Q: What are the target and the starting binder?

A: The target is a MoaD/ThiS family protein from Eubacteriales, possibly one domain of it: MITVKYIGLYSDLAGITEEKLEIPAEGTTARQLAIELCERFGPEFEHVVFESNRSGWSCAMFINGRAASMKSPIQDGNVITITYQLEGGD

The binder is a nanobody, numbered sequentially along its chain: QVQLVESGGGLVQPGGSLRLSCAASRSVDYFVYAGWYRQAPGKERESVASHKVMHPPEYADSVKGRFTISRDNAKNTVYLQMNSLKPEDTAVYYCTTRVLGDREDSWGQGTQVTVSS

Modelled complex:
């Protein structure tokens, strides 16, 4: 199982602050997790997770505290945090 | 909508094998699921195999252990490997998917598989 935490707007749109999810025995990727969550929570969640052209994230995703890319592996016991990107560095 | 084109069908003897391909016009990286259905003459279309993201593949009982769904992201293609074919596998096989953000499932045009002596 993995733990997924939703911060601020992401928890509002998901309707939950934290959940545990089963993943395939061989693991998954950040992209596949994001697709699963967007399908479950709907298009407003998708809009704030992926850029409209899907070239990258509109959110920030962290796996055990490290920033993730679309291809980042996710494995059993990982803690995933979905939160804002902070523009301008403030 | 994604465009799907099936290929790899044909005539094969009982016990033989075929690999069906489903080429997609958009990246398979964003498929919520991919699946294969079949329809024999006079019968309803039935699910054969499906693979939802973050879930194990599921198969109809009649094909478990003989058929395998897979995908190749580099080739933008979904596959159905069909082994130990039987006459009752004779049907038109359809690839289906939904891309994240699309409202409806997309379907291919179908490819004929015929298993006979």
């Amino acid at each position: 199982m993995i733990t997924v935490k939703y911060i601020g707007l992401y928890s509002d749109l998901a309707g939950i602050t934290e959940e545990k999810l089963e993943i395939p025995a061989e693991g998954t990727t950040a992209r596949q997790l994001a697709i699963e969550l967007c399908e479950r929570f709907g298009p407003e969640f998708e809009h704030v997770v992926f850029e409209s052209n899907r070239s990258g994230w509109s959110c920030a995703m962290f796996i055990n505290g490290r920033a993730a890319s679309m291809k980042s592996p996710i494995q059993d016991g990982n803690v995933i945090t979905i939160t804002y990107q902070l523009e301008g560095g403030d | 909508q994604v465009q799907l084109v099936e290929s790899g069908g044909g005539l094969v003897q009982p016990g033989g094998s075929l690999r069906l391909s489903c080429a997609a016009s958009r990246s398979v990286d964003y498929f919520v699921y991919a699946g294969w259905y079949r329809q024999a003459p006079g019968k309803e279309r039935e699910s054969v195999a499906s693979h939802k993201v973050m879930h194990p593949p599921e198969y109809a009982d009649s094909v478990k252990g003989r058929f395998t769904i897979s995908r190749d992201n580099a080739k933008n293609t979904v596959y159905l490997q069909m082994n130990s074919l039987k006459p009752e596998d004779t049907a038109v096989y359809y690839c289906t998917t939904r891309v994240l953000g699309d409202r409806e499932d997309s379907w291919g045009q179908g490819t004929q598989v015929t298993v006979s002596s």

Q: Where do they meet?

A: Mainly along the target's helical stretch from Arg31 to Glu39, with Glu46, Phe50 and Arg54 alongside. All structures and binding effects here are computed estimates that experiments would need to confirm.

Q: The binder's Lys52, in CDR2, has no steady target contact. Is K52R a neutral change for binding?

A: No, it is predicted to be beneficial, and this variant becomes the current lead. Arg52 forms a salt bridge with target Glu36, probably helped by arginine's longer reach. The binder's Met54 also gains contact with target Ile23, and its Leu100 with target Glu39.

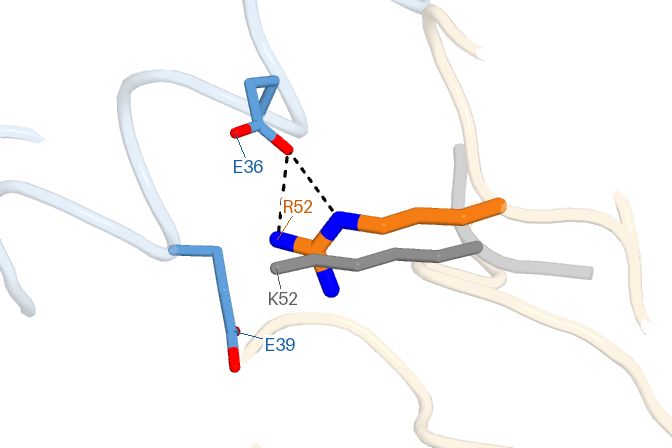
K52R near target Glu36 and Glu39, with the old side chain gray, the new one orange and target residues blue. Throughout, dashed lines are the polar contacts of just the one model drawn; the text counts only contacts that most of the models share.

Q: In CDR1, Asp29 rests against target Arg31. Tyr30 lies against the target's Arg31, Ile35, Phe50 and Arg54, hydrogen bonding to Arg31 and the Arg54 backbone. Will the target be bound less tightly after D29E and Y30F?

A: No, more tightly in the prediction, so both are carried forward. Glu29 makes a salt bridge with Arg31, while Phe30 keeps the packing without the hydrogen bonds. The ring seems to matter more than its hydroxyl, though neither change can be credited separately.

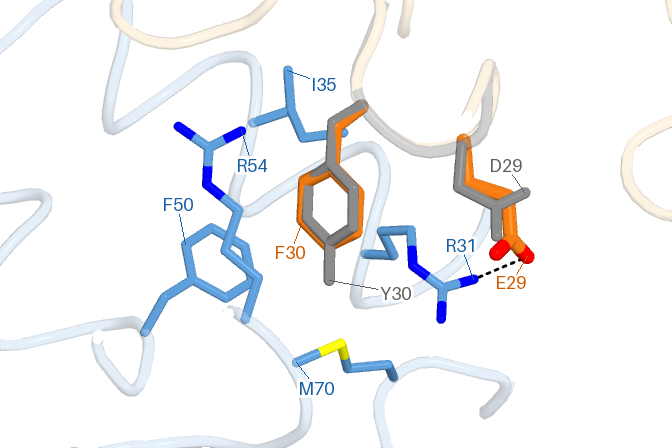
Y30F and D29E beside target Arg31, Ile35, Phe50 and Arg54.

Q: Arg52 pairs with target Glu36, and Arg98 in CDR3 with target Glu39. Do R52S and R98T compromise binding relative to the current lead?

A: Yes, predicted binding is far worse, and no reliable complex emerges. Short, neutral side chains cannot make either salt bridge, which is the likely cause.

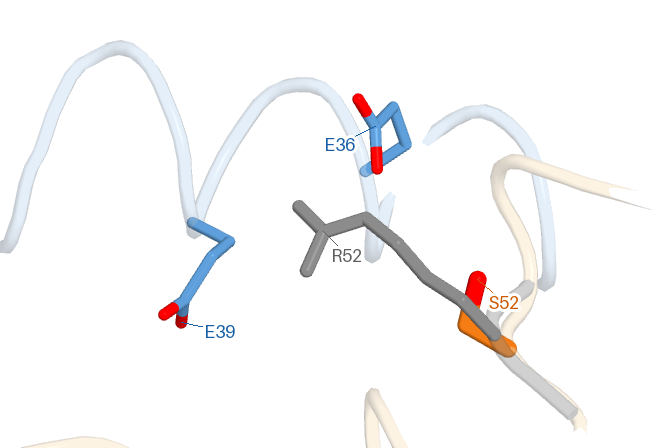
R52S laid onto the earlier pose, near target Glu36 and Glu39.

Q: Besides those bridging arginines, the binder has Leu100 nestled among the target's Ile35, Cys38, Glu39, Glu46, Phe50 and Arg54. Do R52Y, R98K and L100N weaken the interaction?

A: Yes, the modelled interaction weakens greatly, leaving the binder's placement uncertain. Tyrosine removes a charge and asparagine puts a polar group in a partly greasy pocket, while lysine stays positive. Their effects cannot be separated.

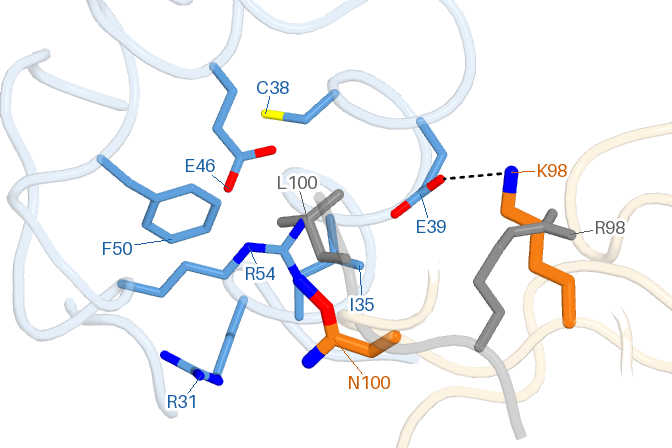
L100N and R98K with target Ile35, Cys38, Glu39, Glu46, Phe50 and Arg54.

Q: His55 in CDR2 only grazes target Pro24. Does H55R make the binder stickier?

A: No, it is predicted to be about equally sticky, and the current lead stays. Arg55 also just brushes Pro24, apparently finding no partner for its charge.

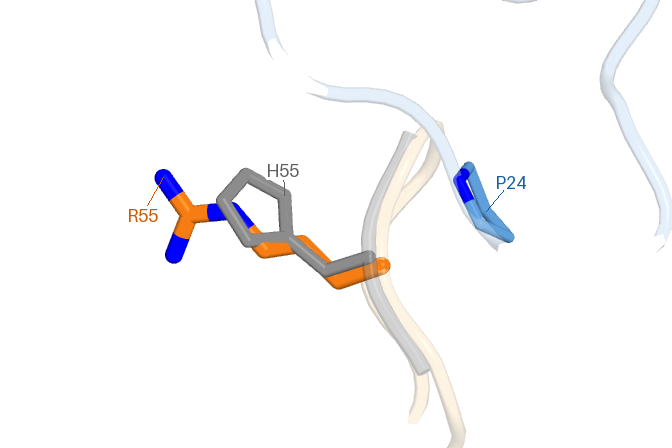
H55R beside target Pro24.

Q: The binder's Met54 touches the target's Ile23, Thr28, Gln32, Leu33 and Glu36. Its Arg98 bridges to Glu39, and Leu100 fills the pocket by Ile35 and Phe50. Are M54S, R98N and L100I neutral together?

A: No, they are computed to be highly detrimental, with no dependable binding arrangement. Serine offers less packing surface, asparagine lacks the charge, and isoleucine branches closer to the backbone. Any of these could contribute.

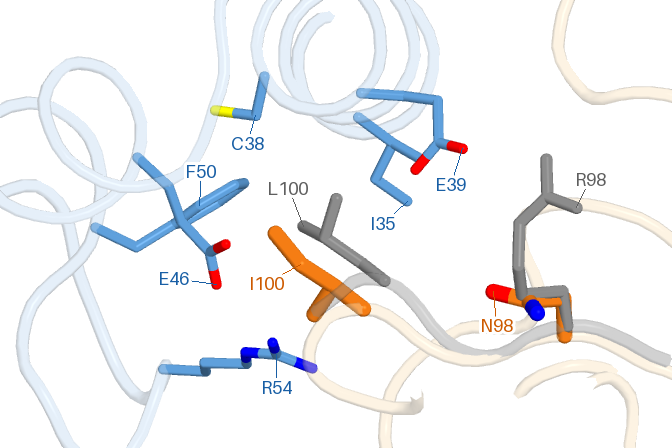
L100I and R98N laid onto the earlier pose, near target Ile35, Glu39, Phe50 and Arg54.

Q: The binder's Phe30 lies against the target's Arg31, Ile35, Phe50 and Arg54. Will the target be bound less tightly after F30W?

A: No, about equally tightly by prediction, so Phe30 is kept. Trp30 retains those contacts and also reaches target Met70. There seems to be room for a larger ring, but no clear reward.

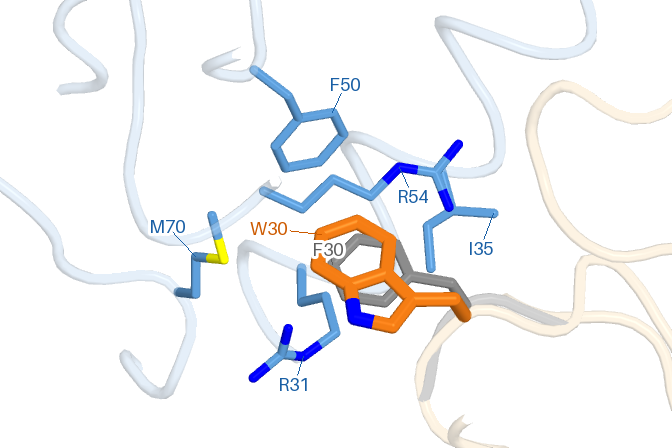
F30W among target Arg31, Ile35, Phe50, Arg54 and Met70.

Q: Leu100 occupies its pocket, and its backbone hydrogen bonds to target Arg54. Does L100R alone compromise binding?

A: Yes, severely: the prediction no longer settles on a complex. Although target Glu39 and Glu46 are near, a long, charged side chain probably suits neither the nonpolar Ile35 and Phe50 nor the positive Arg54.

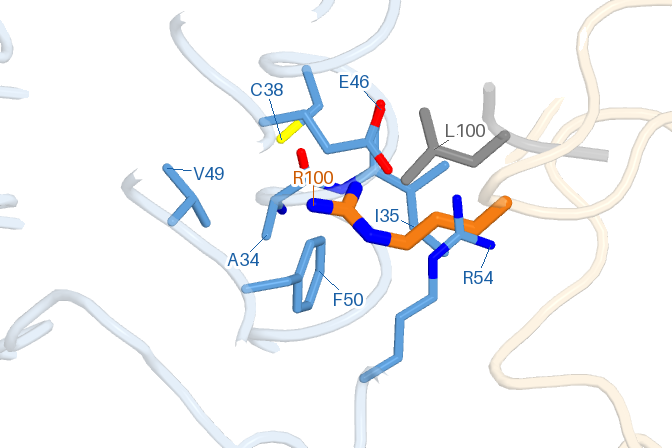
L100R laid onto the earlier pose, among target Ile35, Cys38, Glu46, Phe50 and Arg54.

Q: The binder's Phe30 and Leu100 share target Ile35 and Phe50, while its Val99 skims target Arg54. Do F30R, V99P and L100Y weaken the interaction?

A: Yes, it is expected to be far weaker, with no trustworthy placement. Arginine brings charge to a nonpolar patch, proline constrains CDR3, and tyrosine may crowd the pocket, but none is isolated here.

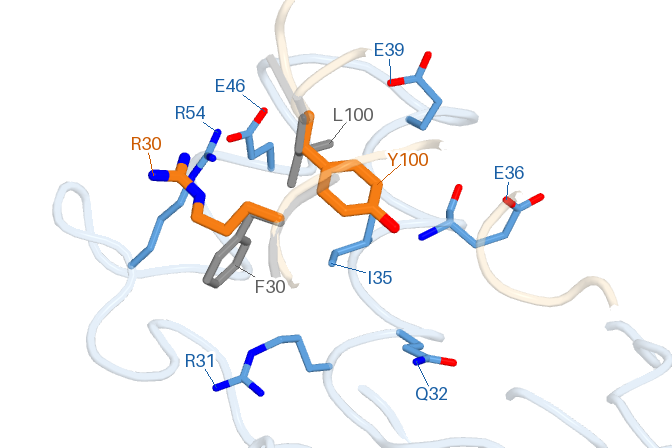
L100Y and F30R laid onto the earlier pose, near target Arg31, Ile35, Glu46 and Arg54.

Q: Phe30's ring sits between the target's Arg31, Ile35, Phe50 and Arg54. Does F30I make the binder stickier?

A: No, far less sticky in the model, which finds no convincing fit. Since tyrosine, phenylalanine and tryptophan all fit here, the site seems to want a broad aromatic face, and hydrophobicity alone falls short.

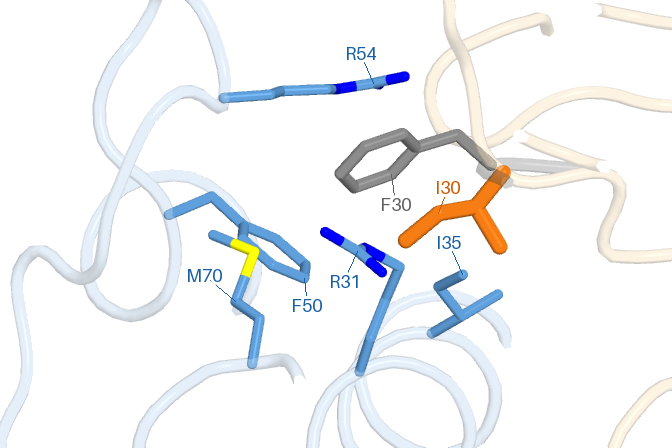
F30I laid onto the earlier pose, near target Arg31, Ile35, Phe50 and Arg54.

Q: In CDR2, Met54 spans the target's surface from Ile23 to Leu33 and Glu36, and His55 grazes Pro24. Are M54F and H55F neutral?

A: No, the predicted harm is large, and the docking becomes unreliable. A rigid ring may not follow the surface as flexible methionine does, though Phe55 could share the blame.

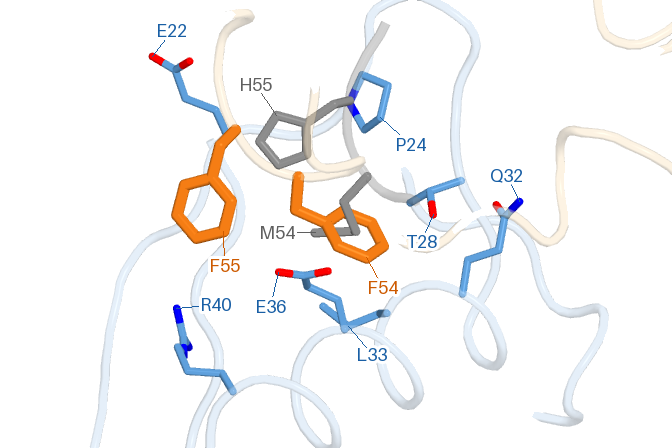
M54F and H55F near target Pro24, Thr28, Gln32, Leu33 and Glu36.

Q: The binder's Arg52 bridges to target Glu36. Will the target be bound less tightly after R52F?

A: Yes, much less tightly by prediction, with no clear bound arrangement. The starting lysine managed without a steady bridge, so losing that bond is probably only part of it. An uncharged ring may sit poorly beside this acidic surface.

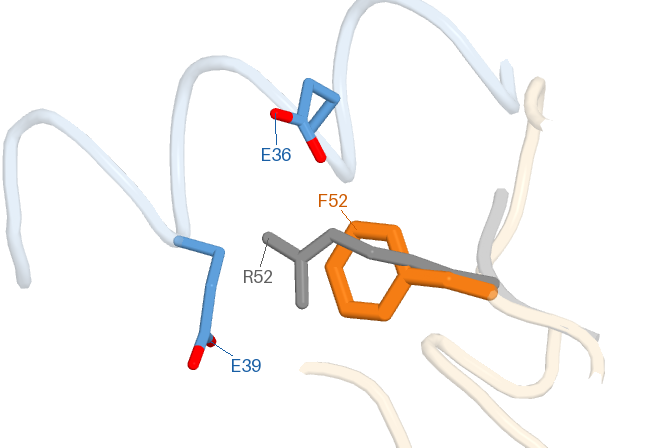
R52F laid onto the earlier pose, near target Glu36 and Glu39.

Q: Ala34 in CDR1 has no steady target contact, His55 grazes target Pro24, and Arg98 pairs with target Glu39. Do A34Y, H55R and R98K compromise binding?

A: No, they are a predicted improvement, and all three enter the current lead. Lys98 keeps the salt bridge, Arg55 still brushes Pro24, and Tyr34 makes no lasting contact. These contacts don't explain the gain, and H55R alone made little difference earlier.

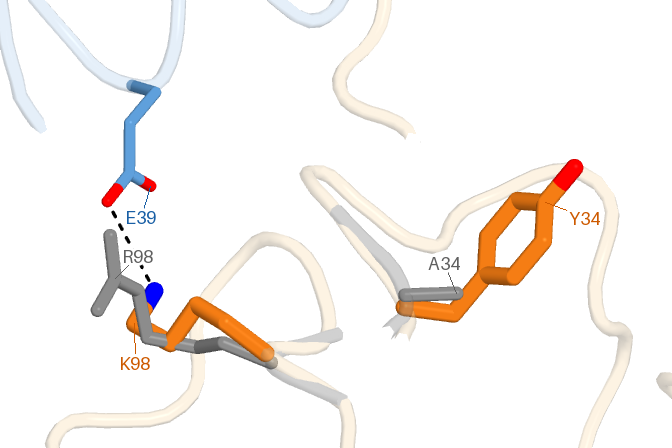
R98K and A34Y, with target Glu39.

Q: Tyr33 in CDR1 also lacks a steady target contact. Does Y33R weaken the interaction?

A: No, the computed interaction is essentially unaffected, and the change is not kept. Arg33 only skims target Glu39, without forming a salt bridge.

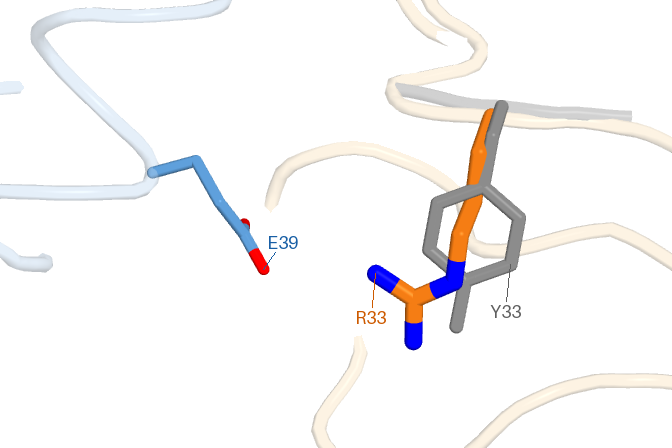
Y33R near target Glu39.

Q: Like Tyr33, Pro57 in CDR2 makes no lasting target contact. Do Y33R and P57I together make the binder stickier?

A: No, about equally sticky in the prediction, so the current lead stands. Neither new side chain engages the target steadily, which probably explains the indifference.

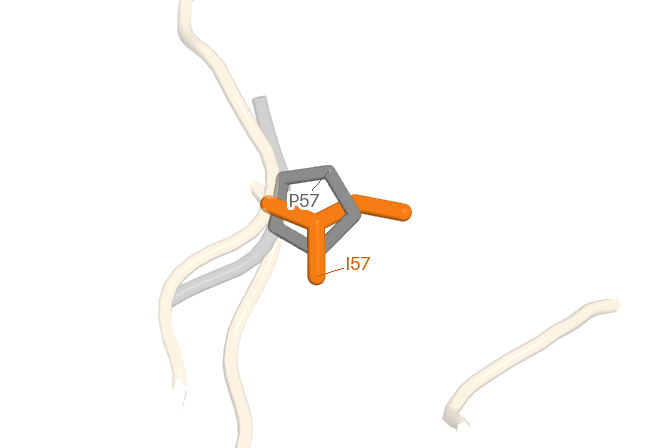
P57I, with no target residue close enough to draw.

Q: In CDR2, Val53 presses against the target's Gln32, Ile35 and Glu36, while Pro56 brushes Pro24. Are V53A and P56A neutral?

A: No, they are predicted to be detrimental. Ala53 hardly reaches valine's three partners, and Ala56 still grazes Pro24. The binder's Phe30 gains target Arg31 and Met70, and its Met54 gains target Leu21, but this does not compensate. Lost packing on the helix is a likely cause, though removing proline may also loosen the loop.

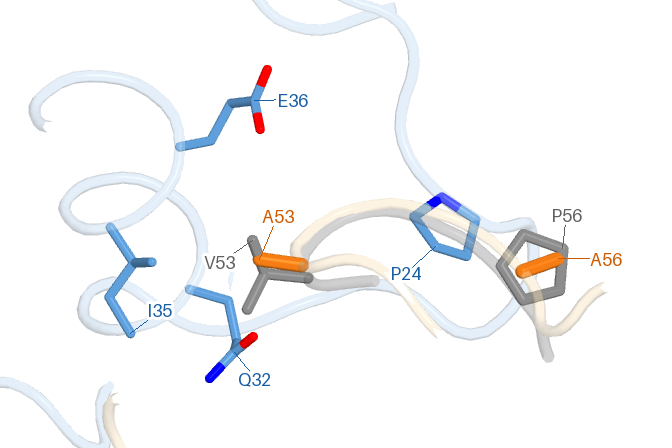
V53A and P56A near target Pro24, Gln32, Ile35 and Glu36.

Q: Tyr33 has no steady partner, Lys98 bridges to target Glu39, and Val99 skims target Arg54. Will the target be bound less tightly after Y33R, K98R and V99R?

A: Yes, far less tightly in the model. Arg33 just touches Glu39, Arg98 and Arg99 hold no steady contact, and the binder's Arg26 is no longer close to target Arg54. Arg98 made the bridge in earlier leads and Y33R alone was tolerated, so suspicion falls on Arg99 or the clustered positive charges.

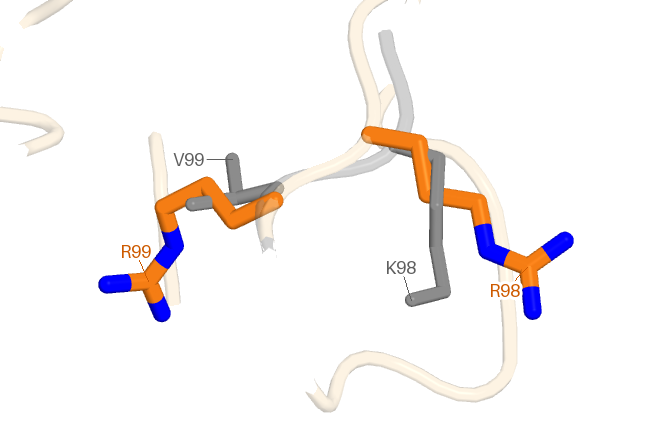
K98R and V99R with the old binder laid onto the new pose, and no target residue close enough to draw.

Q: The binder's Phe30 contacts target Ile35, Phe50 and Arg54, its Val32 contacts Ile35 and Glu39, and its Arg52 pairs with Glu36. Do F30G, V32K and R52S compromise binding?

A: Yes, predicted binding suffers greatly, and no credible complex forms. The variant loses a ring and a bridging charge while placing lysine by nonpolar Ile35, and the share of each is unknown.

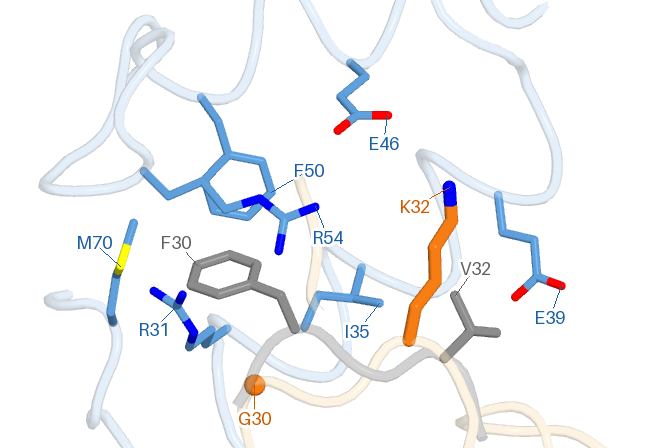
F30G and V32K near target Arg31, Ile35, Glu39, Phe50 and Arg54.

Q: Which design is best overall?

A: The one carrying D29E, Y30F, A34Y, K52R, H55R and R98K, which has a confidently modelled interface and is predicted to bind far better than the start: QVQLVESGGGLVQPGGSLRLSCAASRSVEFFVYYGWYRQAPGKERESVASHRVMRPPEYADSVKGRFTISRDNAKNTVYLQMNSLKPEDTAVYYCTTKVLGDREDSWGQGTQVTVSS

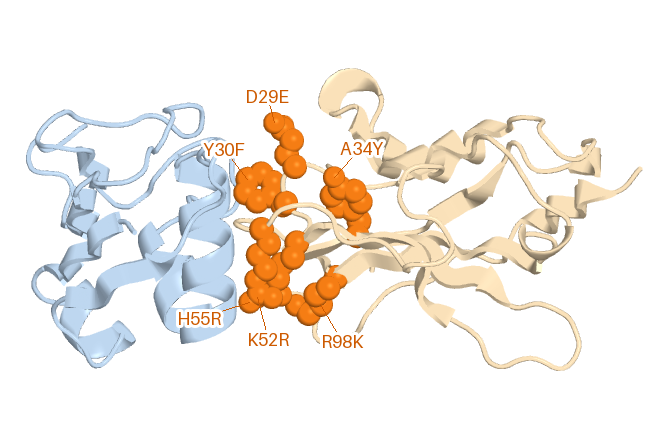
The final complex, with the target pale blue, the binder pale orange and side chains that differ from the start as orange spheres.

Q: What does this target want from a binder?

A: The predictions favor a nonpolar center: an aromatic ring at binder position 30 and leucine at 100, both against the target's Ile35, Phe50 and Arg54. The binder's Val32, Val53 and Met54 extend the packing along the helix, though each was changed only in combination. Around that center they favor complementary charges, with Glu29 facing target Arg31, Arg52 facing Glu36, and lysine or arginine at 98 facing Glu39.

Binder positions 33, 55 and 57 appear more forgiving. The predictions argue against losing the ring at 30, putting a charge at 100 or removing the charge at 52. More tentatively, they disfavor shrinking Val53 and crowding arginines around 98 and 99.